# Substitutions in a nanobody designed against an SRPBCC family protein

The target is an SRPBCC family protein from Actinomycetes.

Target sequence: MGTLNEDWPVAELDAVRRLRVVARTTAAAAYAEHVVPAPFDRVWGLASDLEEQLPRLITDISAFTVTSVRGDRLEARARSPLGMRARFDVVLRPGWCLMQSRFVLGGMAAVPEGDGTRFAFFGALRIPGVRWLDRALHPLVDPLGAKALKRLTDQLDLP

Starting nanobody, numbered sequentially rather than by an antibody scheme: QVQLQESGGGLVQAGGSLRLSCTTSGRTSSIKAISWFRQAPGEEREFVGAIRLSNGRTYYADSVKGRFTISRDNAKNTFYLQMNSLKTEDTAVYYCAAARAFPNLFNSELVNYWGQGTQVTVSS

Predicted structure:
């Protein structure tokens, strides 16, 4: 069964399309995407500054500290306002970021689009064995992606 | 346009120390961080370390952590990479780099400005 064109190469998904697929196949995922009227380097340069941006975008993160760098992979520690700590494994490439801890999977993606940038944000809870809860949780978590995206765009000093 | 000039490379025996310098000039007000990369023959350019200009925080690759230190001259646009306990695997061309966004310094594909590079050779 070929859902892909068998006589053609498989089309390579851009970073935003890849993240969209990840979000659609992940339980309890929040996802938002938007075309931001700013160049890729400005948008990605701001968004991918994880130490500055994650505490500003995510209410449950009070600090995010990169502790190790190996190529495009980072290790980091996050703290909540209540003092809880989490270790994150991060992949960070131009236009692509995925990060995970024991309980959270998160990501961002960006591609140039015209004079602007298509930017996507993704977050999900890693709750083993609770896929049946996804339908009940999905409406509750979807607005979180849009809020994070709005907080990011507010920082770009757009007219 | 930002110009970066490295100096201080050379030959050193394993276990020795060397200090590289990077002097910045031009329109440096937009630069958010300075980093060091290195490239051994036949390999890709590898992140070594970085300093965030807003708060002076430093970051290091695991392979150099504890041996290398980045610092900044407060009165000048000069940045140093102090390399201690050098190993033969540290042999490479070392590049100073600058970027307008902090995360660009971890990934060579996002770096805005490069220096010419300076050779460091560690002999056994």
């Amino acid at each position: 069964m070929g859902t892909l064109n068998e006589d053609w190469p498989v089309a390579e998904l851009d970073a935003v399309r890849r993240l969209r697929v990840v979000a659609r196949t992940t339980a309890a995922a929040a996802y938002a995407e938007h075309v931001v009227p700013a160049p890729f380097d400005r948008v990605w340069g701001l968004a991918s500054d994880l130490e500055e941006q994650l505490p500003r975008l995510i209410t449950d993160i009070s600090a995010f500290t990169v502790t190790s760098v190996r190529g495009d992979r980072l290790e980091a520690r996050a703290r909540s306002p209540l003092g809880m700590r989490a270790r994150f494994d991060v992949v960070l490439r131009p236009g692509w970021c995925l990060m995970q801890s024991r309980f959270v999977l998160g990501g961002m993606a960006a591609v140039p689009e015209g004079d602007g940038t298509r930017f996507a944000f993704f977050g999900a809870l890693r709750i083993p064995g609770v896929r049946w809860l996804d339908r009940a949780l999905h409406p509750l978590v979807d607005p979180l992606g849009a809020k994070a995206l709005k907080r990011l765009t507010d920082q770009l000093d757009l007219p | 346009q930002v110009q970066l000039q490295e100096s201080g490379g050379g030959l050193v025996q394993a276990g020795g120390s060397l200090r590289l310098s990077c002097t910045t000039s031009g329109r440096t007000s937009s630069i958010k961080a300075i980093s060091w990369f290195r490239q051994a023959p036949g390999e890709e350019r590898e992140f070594v370390g970085a300093i965030r200009l807003s708060n002076g925080r430093t970051y290091y690759a695991d392979s150099v952590k504890g041996r290398f230190t980045i610092s900044r001259d407060n009165a000048k646009n000069t940045f140093y990479l102090q390399m201690n306990s050098l190993k033969t695997e540290d042999t490479a061309v070392y590049y100073c780099a600058a970027a307008r966004a902090f995360p660009n310094l971890f990934n060579s594909e996002l770096v805005n400005y490069w220096g010419q590079g300076t050779q460091v050779t560690v002999s056994s």

All structures and outcomes here reflect a computed view of the interface, not laboratory measurements.

## 1. R57H and F106D

The starting nanobody is the first parent sequence. Its CDR2 residue R57 forms a salt bridge with target E51 and a hydrogen bond to the target V66 backbone, while F106 in CDR3 rests on target V69 and L74. R57H with F106D is predicted to render the binder far less potent at binding the target. No reliable pose emerges, plausibly because a charge pair and a hydrophobic contact disappear together. Neither substitution is kept.

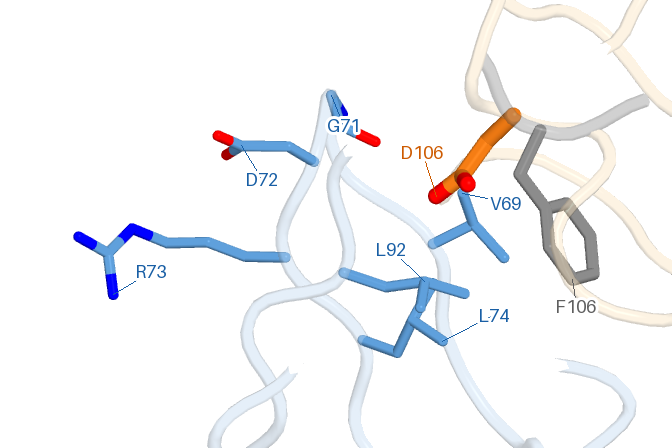
F106D, overlaid on the parent's pose near target V69 and L74, with the old side chain gray, the new one orange and target residues blue. The close-ups each come from a single predicted structure, whose polar contacts are dashed; the text counts only contacts that most of the models share.

## 2. R57W

R57W alone replaces the arginine that engages target E51 and V66. It greatly weakens predicted binding and is dropped. The binder's placement becomes uncertain, probably because a neutral indole cannot reproduce arginine's pairing with a carboxylate.

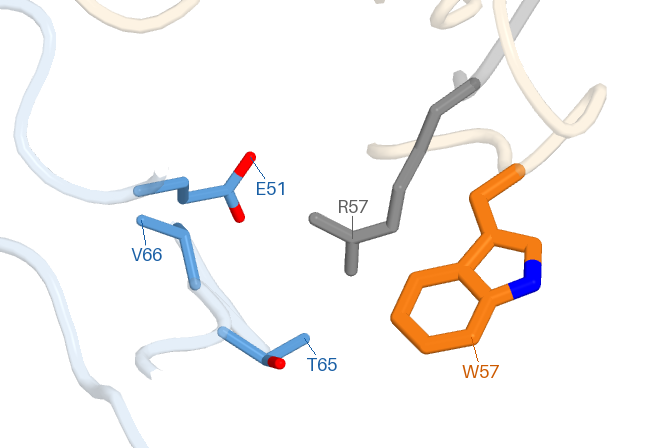
R57W beside target E51, T65 and V66.

## 3. R57Y, F102R and P103S

R57Y alters the partner of target E51, while F102R and P103S replace CDR3 residues lying against target D49 and, for P103, S48. This variant is predicted to be a far weaker binder than the parent sequence, which stands. No dependable pose is available, and the three effects cannot be separated.

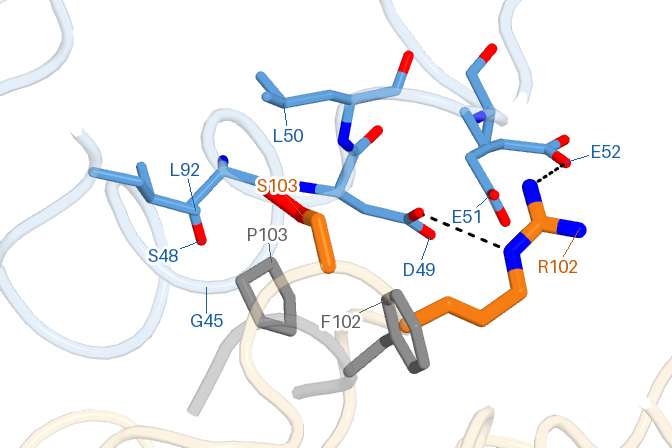
P103S and F102R near target S48 and D49.

## 4. Y59F and F106D

Binder Y59 in CDR2 hydrogen-bonds to target E51 and lies against E51 and V66, while binder F106 covers target V69 and L74. Introducing Y59F and F106D is expected to lower binding sharply, and both are discarded. The complex is poorly defined. The missing hydroxyl, a charge on a nonpolar patch, or both could be responsible.

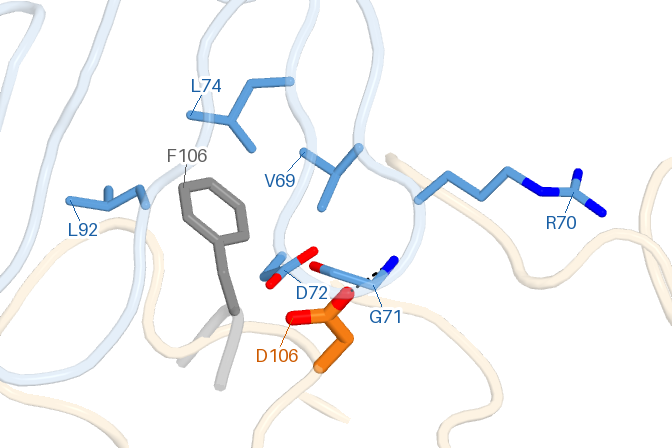
F106D near target V69, L74 and L92.

## 5. R57Y and L110V

R57Y replaces the arginine paired with target E51, and L110V shortens a CDR3 side chain touching target P94. Checked in silico, the pair looks like a major downgrade and is not retained. The binder has no settled position. Losing the arginine may be sufficient, as in variant 2.

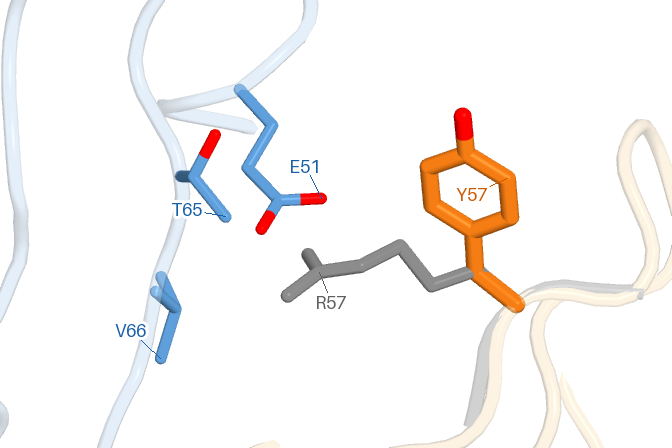
R57Y, overlaid on the parent's pose beside target E51 and V66.

## 6. R57S, Y59R and L110Y

R57S and Y59R change two residues facing target E51 and V66, and L110Y changes one facing target P94. The variant's modelled grip is far looser than before, so the parent sequence stays. No trustworthy pose results, suggesting that an arginine at position 59 does not make up for the original CDR2 arrangement here.

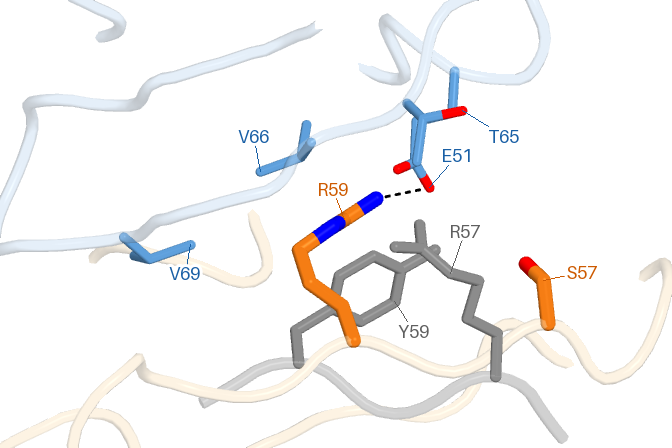
Y59R and R57S near target E51 and V66.

## 7. R57Y and N107H

R57Y again removes a salt bridge to target E51, now alongside N107H at a CDR3 residue touching target P94. The pair renders the binder less potent in the prediction and is set aside. The loss is smaller than with the earlier R57Y combinations, but the pose is too uncertain to show why.

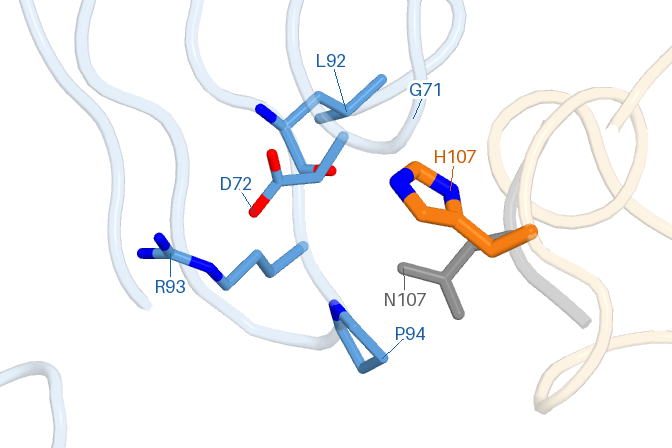
N107H near target D72 and P94.

## 8. R52Y

Binder R52 in CDR2 forms salt bridges with target D49, E51 and E52. R52Y severely weakens computed binding, so the arginine stays. No clear binding mode remains, likely because a neutral ring cannot complement this acidic cluster.

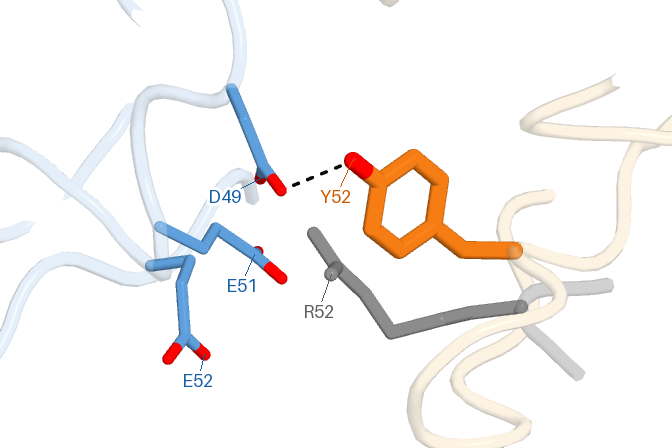
R52Y beside target D49, E51 and E52.

## 9. P103Y and L110Y

In CDR3, P103 sits against target S48 and D49, and L110 against target P94. The P103Y/L110Y variant is predicted to be a stronger binder than the parent sequence and takes its place.

The pose shifts. Binder Y103 meets target W44, S48, L92 and P94, binder Y110 keeps the P94 contact, and binder F102 adds target S48 and L92. Binder framework residue D62 loses its backbone hydrogen bond with target V69. Broader aromatic coverage of a largely nonpolar surface probably explains the gain, although neither substitution is tested alone.

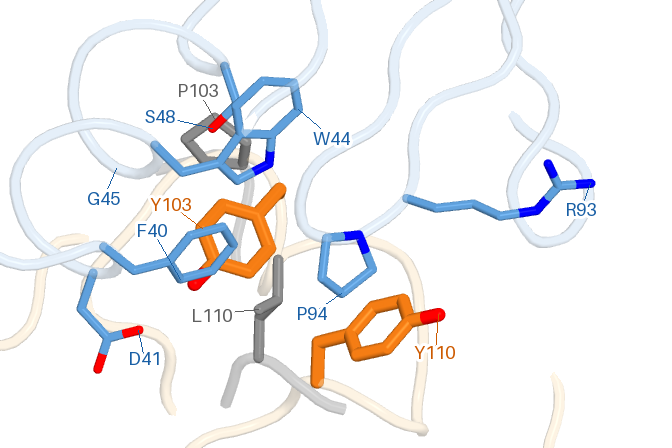
P103Y and L110Y near target W44, S48 and P94.

## 10. G56D

G56D places an acidic side chain at a CDR2 position with no consistent target contact. It improves predicted binding and joins the parent sequence. D56 makes no lasting contact either, though binder N107 gains a hydrogen bond to target D72. An indirect effect on loop shape is possible, but the contacts do not establish a cause.

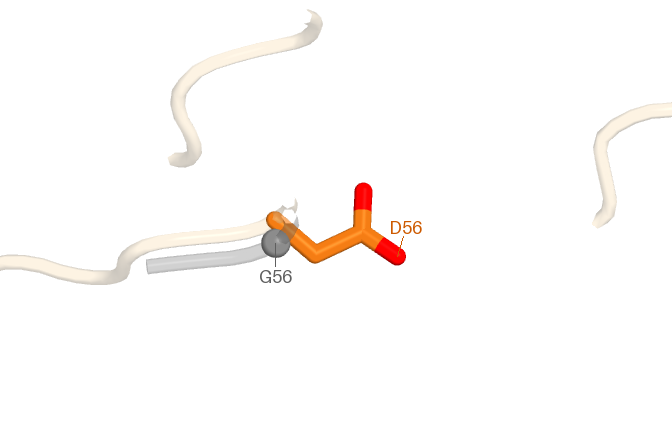
G56D, with no target residue close enough to be drawn.

## 11. F102V and Y103N

F102V and Y103N shrink two rings, the first touching target S48, D49 and L92, the second target W44, S48, L92 and P94. Assessed in silico, the pair appears to be a large downgrade and is rejected. V102 retains only target D49, and N103 only target S48. The smaller side chains apparently cannot reach the hydrophobic surface.

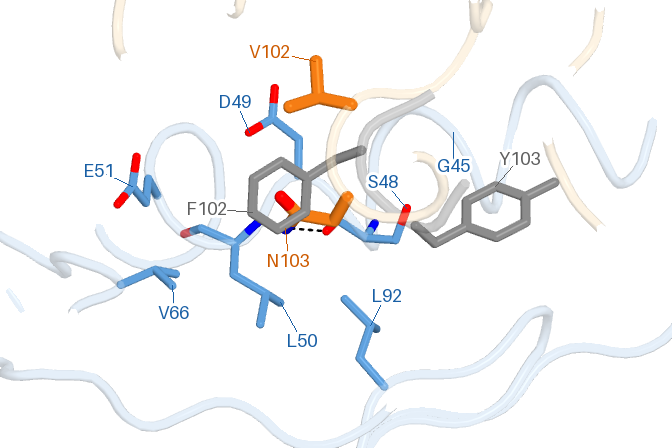
Y103N and F102V near target S48, D49 and L92.

## 12. K32E, A33F and R100D

K32E and A33F in CDR1 and R100D in CDR3 all alter residues without persistent target contacts. The variant's predicted grip is tighter than before, and all three are carried forward.

None of the new residues steadily engages the target. Elsewhere, binder D62 settles against target S68, regains its backbone hydrogen bond with target V69 and adds another to that backbone, while binder F102 leaves target S48. Altered charge or loop support may contribute, but no single substitution can be credited.

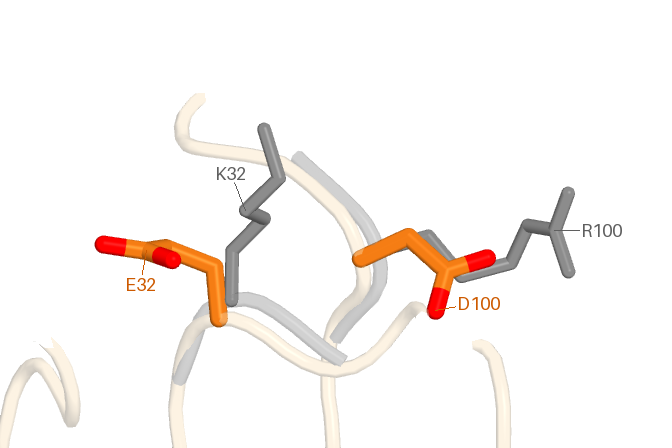
R100D and K32E, with no target residue near enough to appear.

## 13. Y103W

In the current parent sequence, Y103 hydrogen-bonds to target D41 and lies against target W44, G45, L92 and P94. Introducing Y103W is expected to lower binding, so tyrosine remains. W103 keeps only W44 and P94, and binder Y110 loses contact with target R93. The bulkier ring, which lacks the hydroxyl, seems to fit less well.

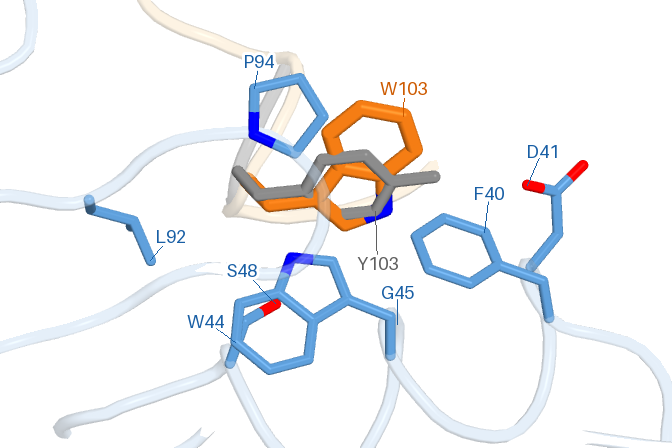
Y103W near target D41, W44 and P94.

## 14. N107R

Binder N107 now only grazes target D72. Checked computationally, N107R looks like an even trade and is not adopted. R107 contacts target G71 and D72 and forms a salt bridge with the latter. The cost of desolvating and ordering a long side chain may offset that pairing.

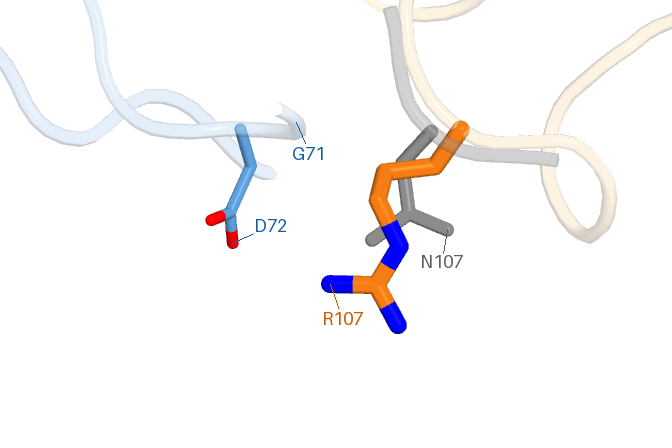
N107R beside target G71 and D72.

## 15. R57Y and Y103F

R57Y removes the charge facing target E51, and Y103F removes the hydroxyl available to target D41. Together they are predicted to render the binder far less potent, and neither is kept. Without a credible pose or a separate Y103F variant, the hydroxyl's own value remains unclear.

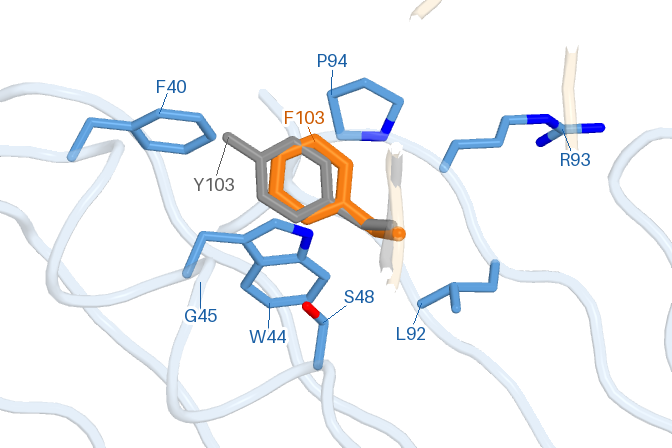
Y103F near target W44, L92 and P94.

## 16. R57K and Y103S

R57K keeps a positive charge opposite target E51, while Y103S removes the ring spanning target W44, L92 and P94. The combination greatly weakens modelled binding and is dropped. The binder cannot be placed reliably. Loss of the ring is a likely contributor, leaving open whether lysine alone would serve.

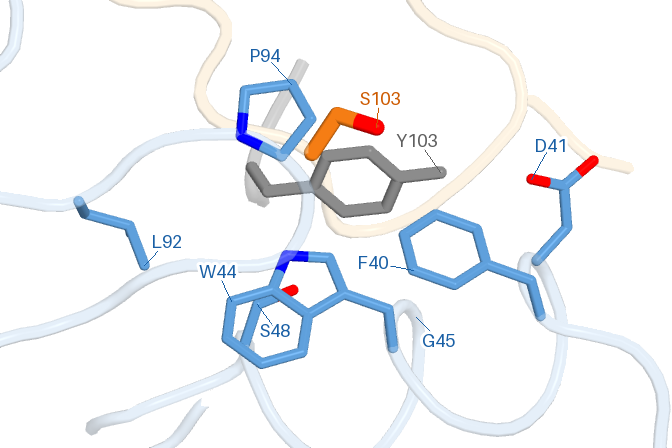
Y103S near target D41, W44 and L92.

## 17. R57N, Y59V and Y103I

R57N and Y59V replace partners of target E51 and V66, and Y103I replaces the tyrosine at target D41 and W44. This variant is computed to be a much weaker binder than the parent sequence, which is retained. Its pose is unresolved, perhaps because both CDR2 and CDR3 lose anchoring groups.

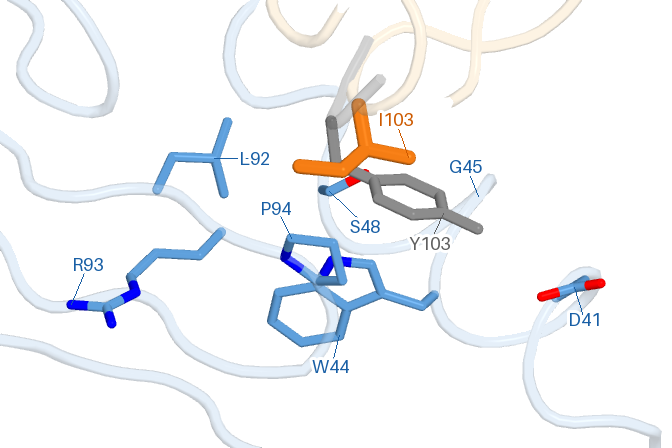
Y103I near target D41, W44 and P94.

## 18. R57H

R57H alone changes the residue bonded to target E51 and the V66 backbone. Introducing it is predicted to lower binding, so arginine is kept. H57 only brushes E51, probably because histidine is shorter and mostly uncharged at neutral pH.

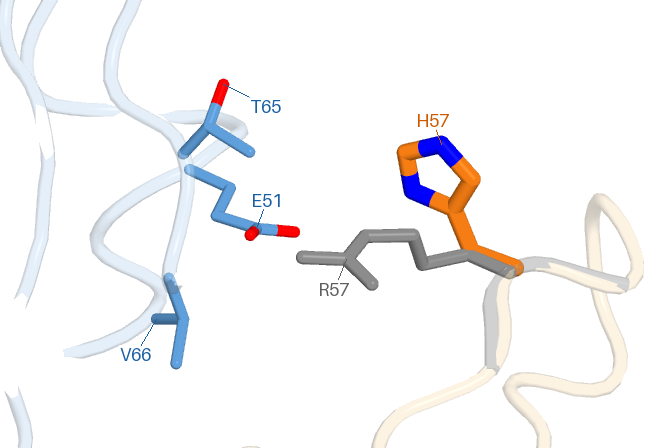
R57H beside target E51, T65 and V66.

## Final design and target preferences

Variant 12 ranks highest, with predicted binding far better than that of the starting nanobody. It carries K32E, A33F, G56D, R100D, P103Y and L110Y.

Final sequence: QVQLQESGGGLVQAGGSLRLSCTTSGRTSSIEFISWFRQAPGEEREFVGAIRLSNDRTYYADSVKGRFTISRDNAKNTFYLQMNSLKTEDTAVYYCAAADAFYNLFNSEYVNYWGQGTQVTVSS

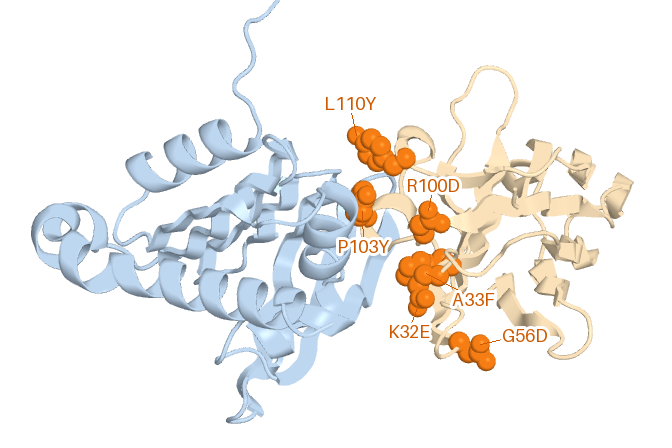
The final complex, with the target pale blue, the binder pale orange and side chains that differ from the start as orange spheres.

The predictions favor arginines in CDR2 opposite the target's acidic patch. In the final model, binder R52 pairs with target D49, while binder R57 and Y59 engage target E51 and V66. Binder framework residues F47, D62 and K65 hold the target strand from T67 to V69.

In CDR3, they favor aromatic side chains: F102 on target D49, L50 and L92, F106 on target V69 and L74, and Y110 on target R93 and P94. Tyrosine is preferred at binder position 103, where it covers the target surface around W44 and hydrogen-bonds to D41. Substitutions away from direct contact, mostly toward acidic residues, are also favored, whereas an added salt bridge from binder position 107 brings no predicted gain.

The predictions argue most directly against tyrosine at binder position 52, tryptophan or histidine at 57, and tryptophan at 103. Smaller side chains at 102 and 103, replacement of Y59 and aspartate at 106 also appear best avoided, although that evidence comes only from combined substitutions.